# Designing a minibinder for a DUF3800 domain-containing protein

The target is a DUF3800 domain-containing protein from Bacteroidota.

Target sequence: MQPYKYILLKPDYYTFTTIGGTEYHCYFYTSEEIFSDYPSLSKKVFGFNIGLKDNVSLQKGLDKRIAATVVTILKNFIDEKKNAVIYICDNSDGREKARYHKFSHWFRQYNDGSIIQLKGVVRAGGTNILNALLIHKENKYLNDFIEAYEILTGAYTKPDDDELQNILNDPEW

Starting binder: QRFFFNFAADALIAELRRQSESREEFERRAARLLSRLLREASDVRRAYSSGSSSDEEFEEVVRSYFRIASRLFKLLARAQR

Modelled complex:
């Protein structure tokens, strides 16, 4: 699967346009607060966000090139081996489980084994905030990040095989 | 039209605590605010990204939204333990 060509406008800001003309924006932002108790880590962790240029309705259906492109962008941002990324799902629309597991599946498929994904759930006031740590396996602070993340968020349980198949067959991403 | 300005995260969190009658209500409100900040930050960044040069003023607004969202995430994660 060949990713779309992306444009790096700034070190923390990427864009690409699909064959159908939809423009995606991928942003990385400093997230010092998440690991503020760990001064050696706090400036090395970033949040990640993806959006559309014009609030144009997403094409329903699978565009695997979008997933390949987003994973390529994540790998490029992390590839300096010093950056770690925390992805926090927006849970406002009830589709966050499907997007989260679909993203995790595509990430594993297009990841060449260089980036480790740790999944987390933060339980808050009757809701679940799905999140993940993405970090290069050769990161100098790898074990420190893993420990800090596990202390902060706790363990995440994978869906069973039937649930995963339902998620993968859902045309929405 | 923008709803958000640069503001102290501590003041915002203190107001949520004052308005909430229970820990669970506070956490629910904080989780909703977290989701809203992530979505609105994306909308603001998208509105200013491709048709114009980055405006430092708008970049600072986006950074403040994400900073507060990150603080809320940490707070909620610690509270669950």
């Amino acid at each position: 699967m060949q990713p779309y060509k992306y444009i790096l406008l700034k070190p923390d800001y990427y864009t690409f346009t699909t064959i159908g003309g939809t423009e995606y924006h991928c942003y990385f932002y400093t997230s010092e607060e998440i690991f503020s108790d760990y001064p050696s880590l706090s400036k090395k962790v970033f949040g990640f966000n993806i959006g559309l240029k014009d609030n144009v309705s997403l094409q329903k259906g699978l565009d695997k090139r979008i997933a390949a492109t987003v994973v390529t962008i994540l790998k490029n941002f992390i590839d300096e081996k010093k950056n770690a990324v925390i992805y926090i799902c927006d849970n406002s629309d009830g589709r966050e489980k499907a997007r989260y597991h679909k993203f995790s599946h595509w990430f594993r498929q297009y990841n060449d084994g260089s980036i480790i994904q740790l999944k987390g759930v933060v339980r808050a006031g009757g809701t679940n905030i799905l999140n993940a740590l993405l970090i290069h396996k050769e990161n100098k602070y790898l074990n420190d990040f893993i420990e800090a993340y596990e202390i902060l968020t706790g363990a995440y349980t994978k869906p069973d095989d039937d649930e995963l198949q339902n998620i993968l067959n859902d045309p929405e991403w | 039209q923008r709803f958000f300005f640069n503001f102290a995260a501590d003041a915002l969190i203190a107001e949520l605590r004052r308005q909430s009658e229970s820990r669970e209500e506070f956490e629910r409100r904080a989780a909703r605010l977290l989701s809203r900040l992530l979505r609105e930050a994306s909308d603001v960044r998208r509105a200013y990204s491709s048709g114009s040069s980055s405006d430092e003023e708008f970049e600072e607004v986006v950074r403040s939204y994400f900073r507060i969202a990150s603080r809320l995430f940490k707070l909620l994660a610690r509270a669950q333990r």

All structures, and all judgments of whether an edit helps or harms binding, are computed rather than measured.

## The aromatic side chains of helix 3

Trial 1 makes the edit F73W in helix 3 of the binder, where phenylalanine packs against the target's I34, I88, V122, I129 and N131. The edit likely makes the binder much looser than the starting design. The variant cannot be placed on the target with confidence, so its contacts are uncertain. Tryptophan may be too bulky for this largely hydrophobic pocket, and F73 stays.

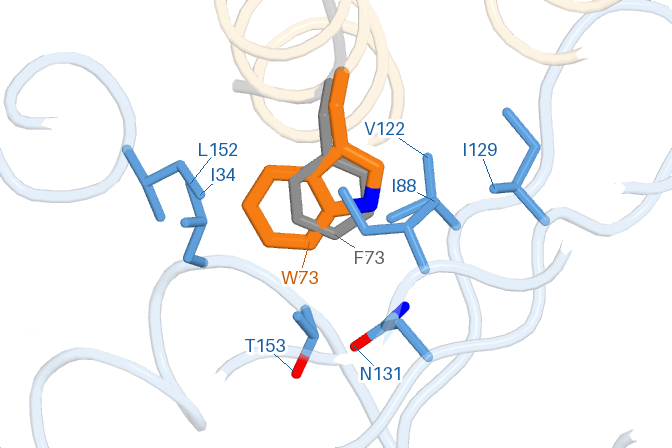
F73W near target I34, I88, V122, I129 and N131, with the old side chain gray, the new one orange and target residues blue. These views use one predicted model apiece and draw its polar contacts as dashes; the text counts only contacts that most of the models share.

Trial 2 tests F66H, also in helix 3, where phenylalanine rests against target Y29 and N49. The variant is expected to surpass the starting design in binding, and it becomes the running best. Histidine keeps the packing on Y29, gives up N49, and both packs on and hydrogen-bonds to target Y27. Binder S42, R45 and Y48 also gain contacts. A ring that can form hydrogen bonds probably suits these tyrosines better than a purely nonpolar one.

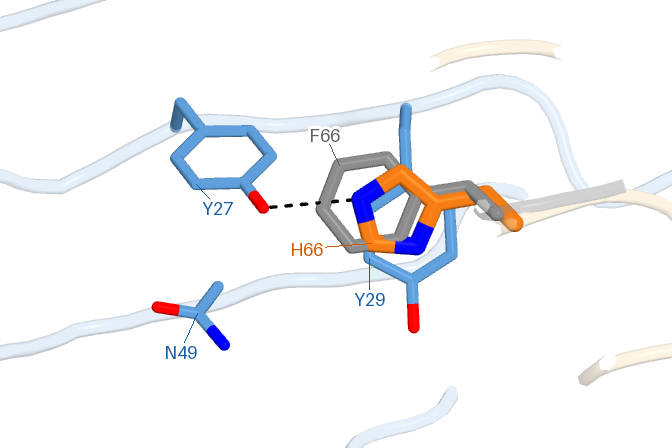
F66H with target Y27, Y29 and N49.

## Packing and polar contacts along both helices

Trial 3 introduces L38R in helix 2, where leucine packs on target I88. Predicted affinity is neither gained nor lost, so L38 stays. Arginine still lies against I88 and adds hydrogen bonds to its backbone and to target Y29. Binder R45 gains contacts while E24, S35 and S42 lose some, and these changes may cancel.

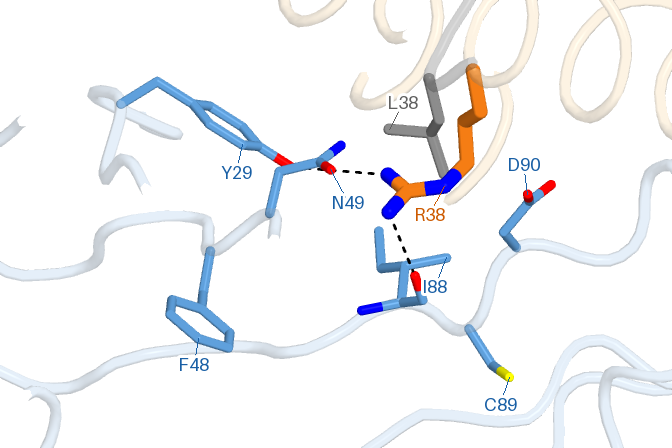
L38R with target Y29, I88 and D90.

Trial 4 combines S49A and K74R. Binder S49, in the loop after helix 2, touches target Y13. K74, in helix 3, packs on target I34, hydrogen-bonds to S36 and forms a salt bridge with D37. The pair is likely neutral for binding and is not carried forward. Both new residues keep the old contacts, which is consistent with conservative replacements.

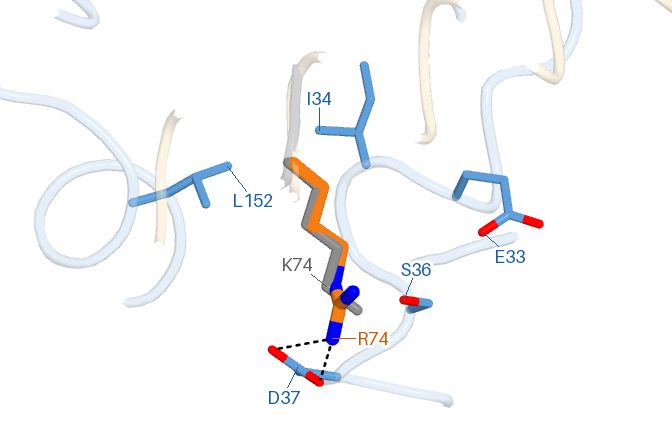
K74R with target I34, S36 and D37.

Trial 5 applies F73W to the design carrying H66, in which F73 still contacts target I34, I88, V122, I129 and N131. Predicted binding goes down, and F73 is retained. This time the variant can be placed: tryptophan loses I129 and reaches target L152 and T153. The larger ring seems to sit differently in the pocket, and both tests suggest that phenylalanine is the better fit.

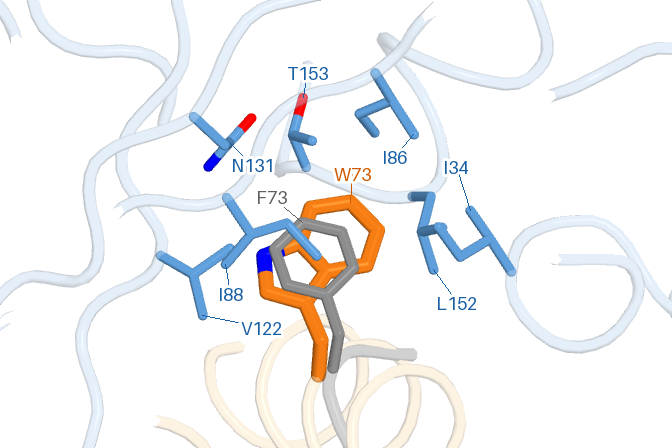
F73W with target I34, I88, V122, L152 and T153.

## Helix 2 and the target's loops

Trial 6 makes E27L in helix 2, where glutamate packs on target A124 and hydrogen-bonds to the backbone of G125. The variant's modelled grip is no tighter or looser than before, and E27 stays. Leucine cannot make that hydrogen bond and only grazes G125, while binder L76 gains packing on target I129. The glutamate's contacts appear to contribute little.

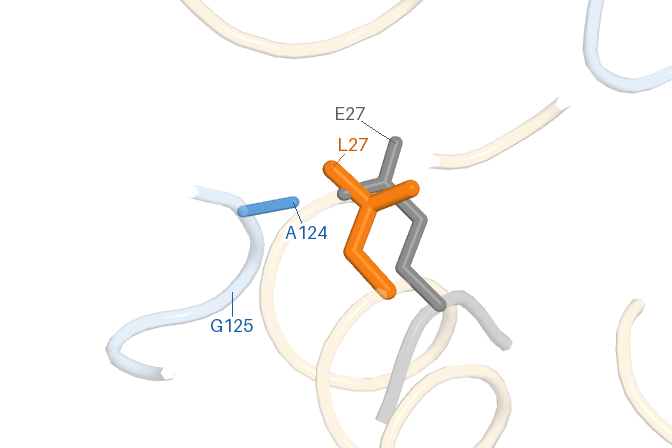
E27L with target A124 and G125.

Trial 7 tests R39H, replacing a helix 2 arginine that hydrogen-bonds to target S92. The edit likely leaves the binder neither tighter nor looser than the running best, and it is set aside. Histidine bonds to target D90 instead, while binder S42 and Y48 lose hydrogen bonds. This polar loop seems to accept either partner.

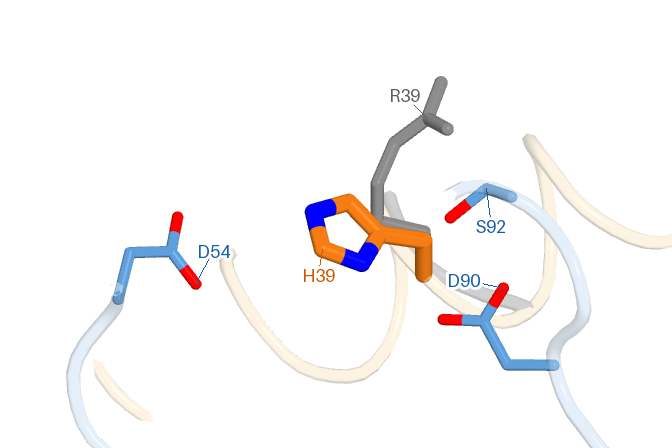
R39H with target D90 and S92.

Trial 8 introduces S35A in helix 2, where serine hydrogen-bonds to the side chain and backbone of target N91. The variant is expected to equal the running best, which keeps S35. Alanine gives up these bonds and packs on target S92. Hydrogen bonds at a surface often yield little because water competes for the same groups, which may be the case here.

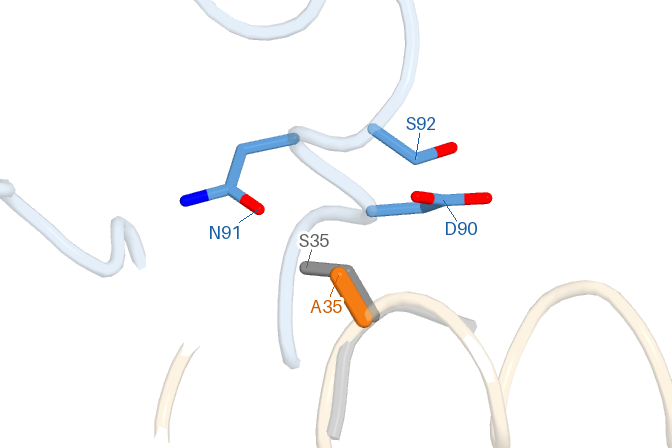
S35A with target N91 and S92.

## The target's strand residues and E33

Trial 9 pairs R46M with R71I. Binder R46, in helix 2, packs on target H25 and K53 and hydrogen-bonds to the backbone of L52 and K53. R71, in helix 3, packs on target E33 and forms a salt bridge with it. Predicted affinity is gained, and the variant becomes the running best, carrying H66, M46 and I71.

Methionine packs on target H25, G51 and L52, and its backbone hydrogen-bonds to K53. Isoleucine still touches E33, while binder R67 takes over the salt bridge. A flexible, uncharged side chain may suit the surface at L52 and avoid placing positive charge beside K53. Neither edit is tested alone, however, so the credit belongs to the pair.

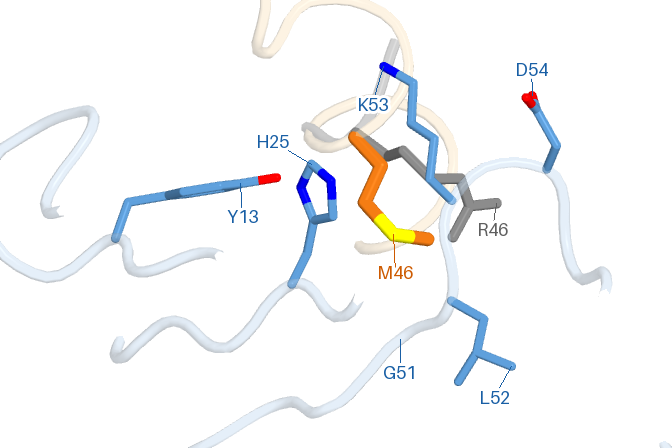
R46M with target H25, G51, L52 and K53.

Trial 10 makes R67Q in helix 3, replacing the arginine that now packs on target E33 and pairs with its charge. The edit is likely neutral for binding, and R67 stays. Glutamine makes only faint contact with E33, suggesting that the salt bridge is dispensable.

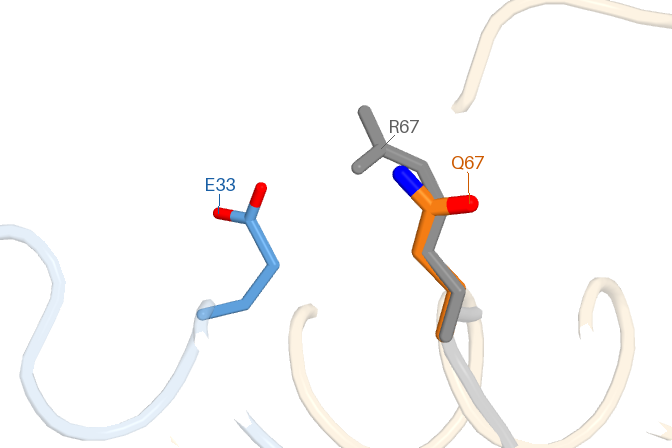
R67Q with target E33.

Trial 11 tests R67S, putting a much shorter side chain in place of the same salt-bridging arginine. Predicted binding stays put, and the running best is unchanged. Serine hydrogen-bonds to target E33, and binder S70 gains packing there. As with glutamine, positive charge seems unnecessary at position 67.

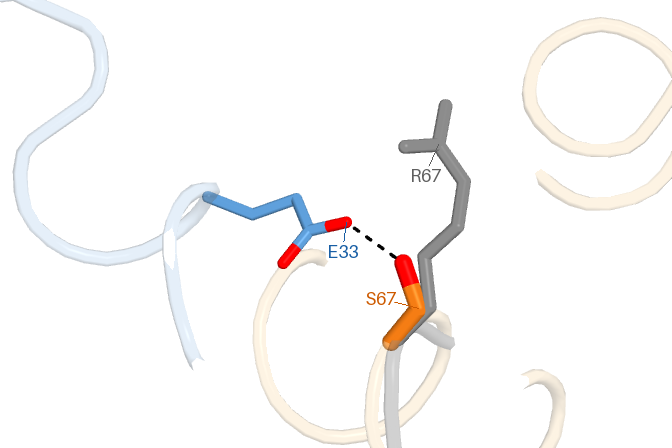
R67S with target E33.

## The binder's connecting loop and flanking helices

Trial 12 introduces G51S in the loop between helices 2 and 3, where the binder's glycine has no lasting contact with the target. The predicted grip is about the same as before, so G51 stays. Serine finds no steady partner either, which probably explains the lack of effect.

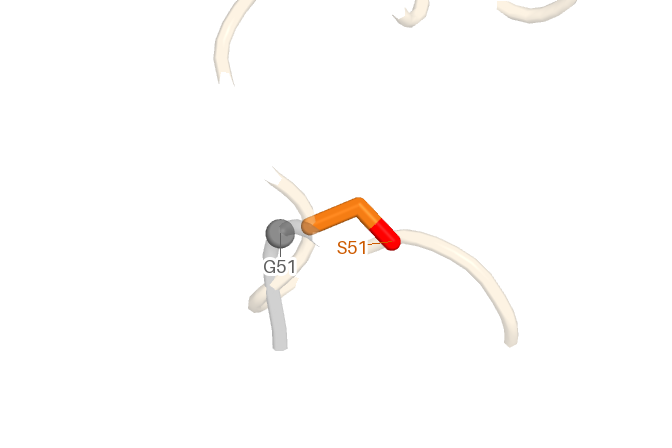
G51S, with no target residue close enough to be drawn.

Trial 13 combines E27Q and L38H in helix 2. Binder E27 contacts target A124 and the G125 backbone, while L38 packs on target I88 and D90. Together the edits likely make the binder neither tighter nor looser, and neither is kept. Glutamine only brushes A124 and G125, and histidine preserves leucine's packing. Binder R39 and R45 gain contacts while S35 and S42 lose some. The result fits the tolerance seen earlier at both positions.

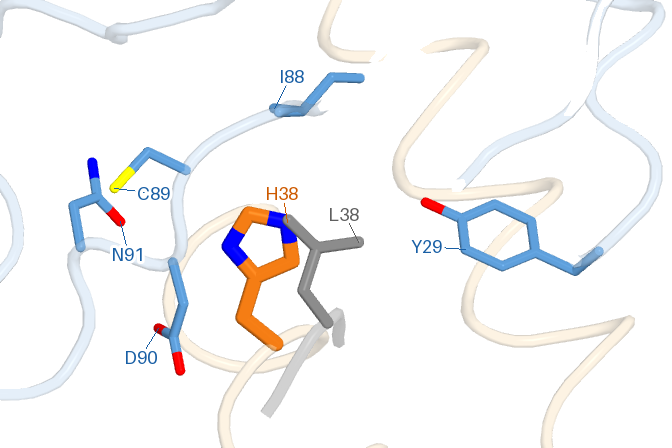
L38H with target Y29, I88 and D90.

Trial 14 tests K74R alone, at the lysine that contacts target I34, S36 and D37. The variant is expected to match the running best, so K74 stays. Arginine reproduces the packing, hydrogen bond and salt bridge, suggesting that either long, positive side chain serves.

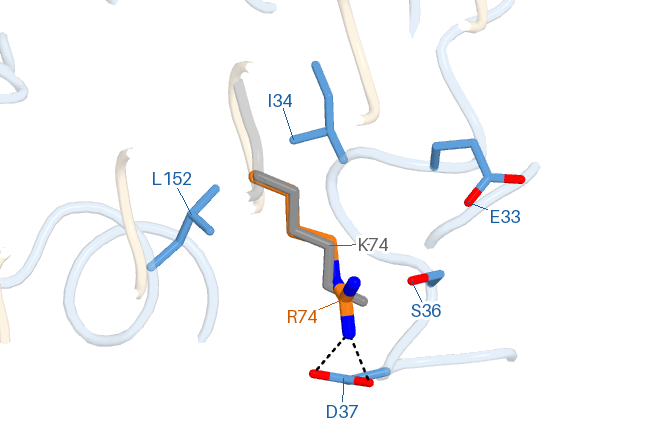
K74R with target I34, S36 and D37.

Trial 15 tests S49A alone, at the loop serine resting on target Y13. Predicted affinity is neither gained nor lost, and S49 stays. Alanine packs on Y13 too, so the hydroxyl group appears unnecessary.

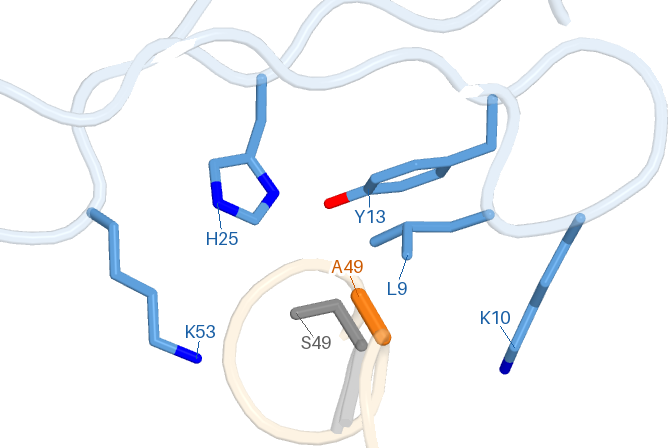
S49A with target K10, Y13 and H25.

## The complete interface

The best design overall comes from trial 9 and carries R46M, F66H and R71I. It is predicted to bind far better than the starting design, and its interface is modelled with confidence.

Final binder: QRFFFNFAADALIAELRRQSESREEFERRAARLLSRLLREASDVRMAYSSGSSSDEEFEEVVRSYHRIASILFKLLARAQR

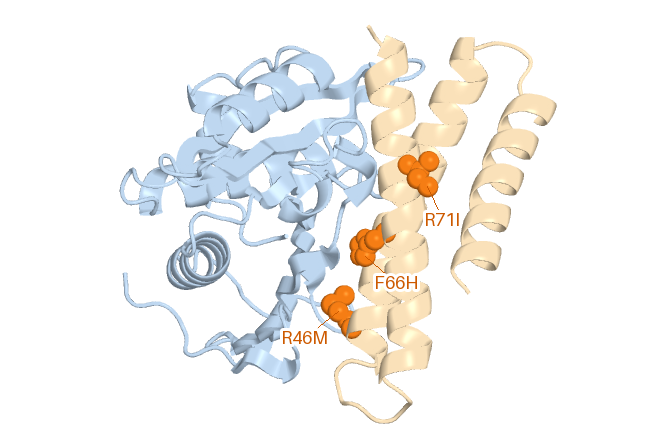
The final complex, with the target pale blue, the binder pale orange and the side chains that differ from the start as orange spheres.

The predictions favor phenylalanine at binder position 73, in the pocket around target I34, I88, V122 and I129, and argue against enlarging it to tryptophan. At position 66 they favor histidine, which offers both packing and a hydrogen bond to the target's Y27 and Y29 patch. They also favor methionine at 46, against target H25, G51 and L52, together with isoleucine at 71 beside E33, in place of arginines.

Binder position 74 accepts lysine or arginine opposite target D37, although no uncharged residue is tested there. Position 38 accepts leucine, arginine or histidine, each packing on target I88, and positions 27, 35, 39, 49, 51 and 67 tolerate the replacements tried. Avoid counting on extra hydrogen bonds or salt bridges alone, since several come and go here with no clear change in predicted binding.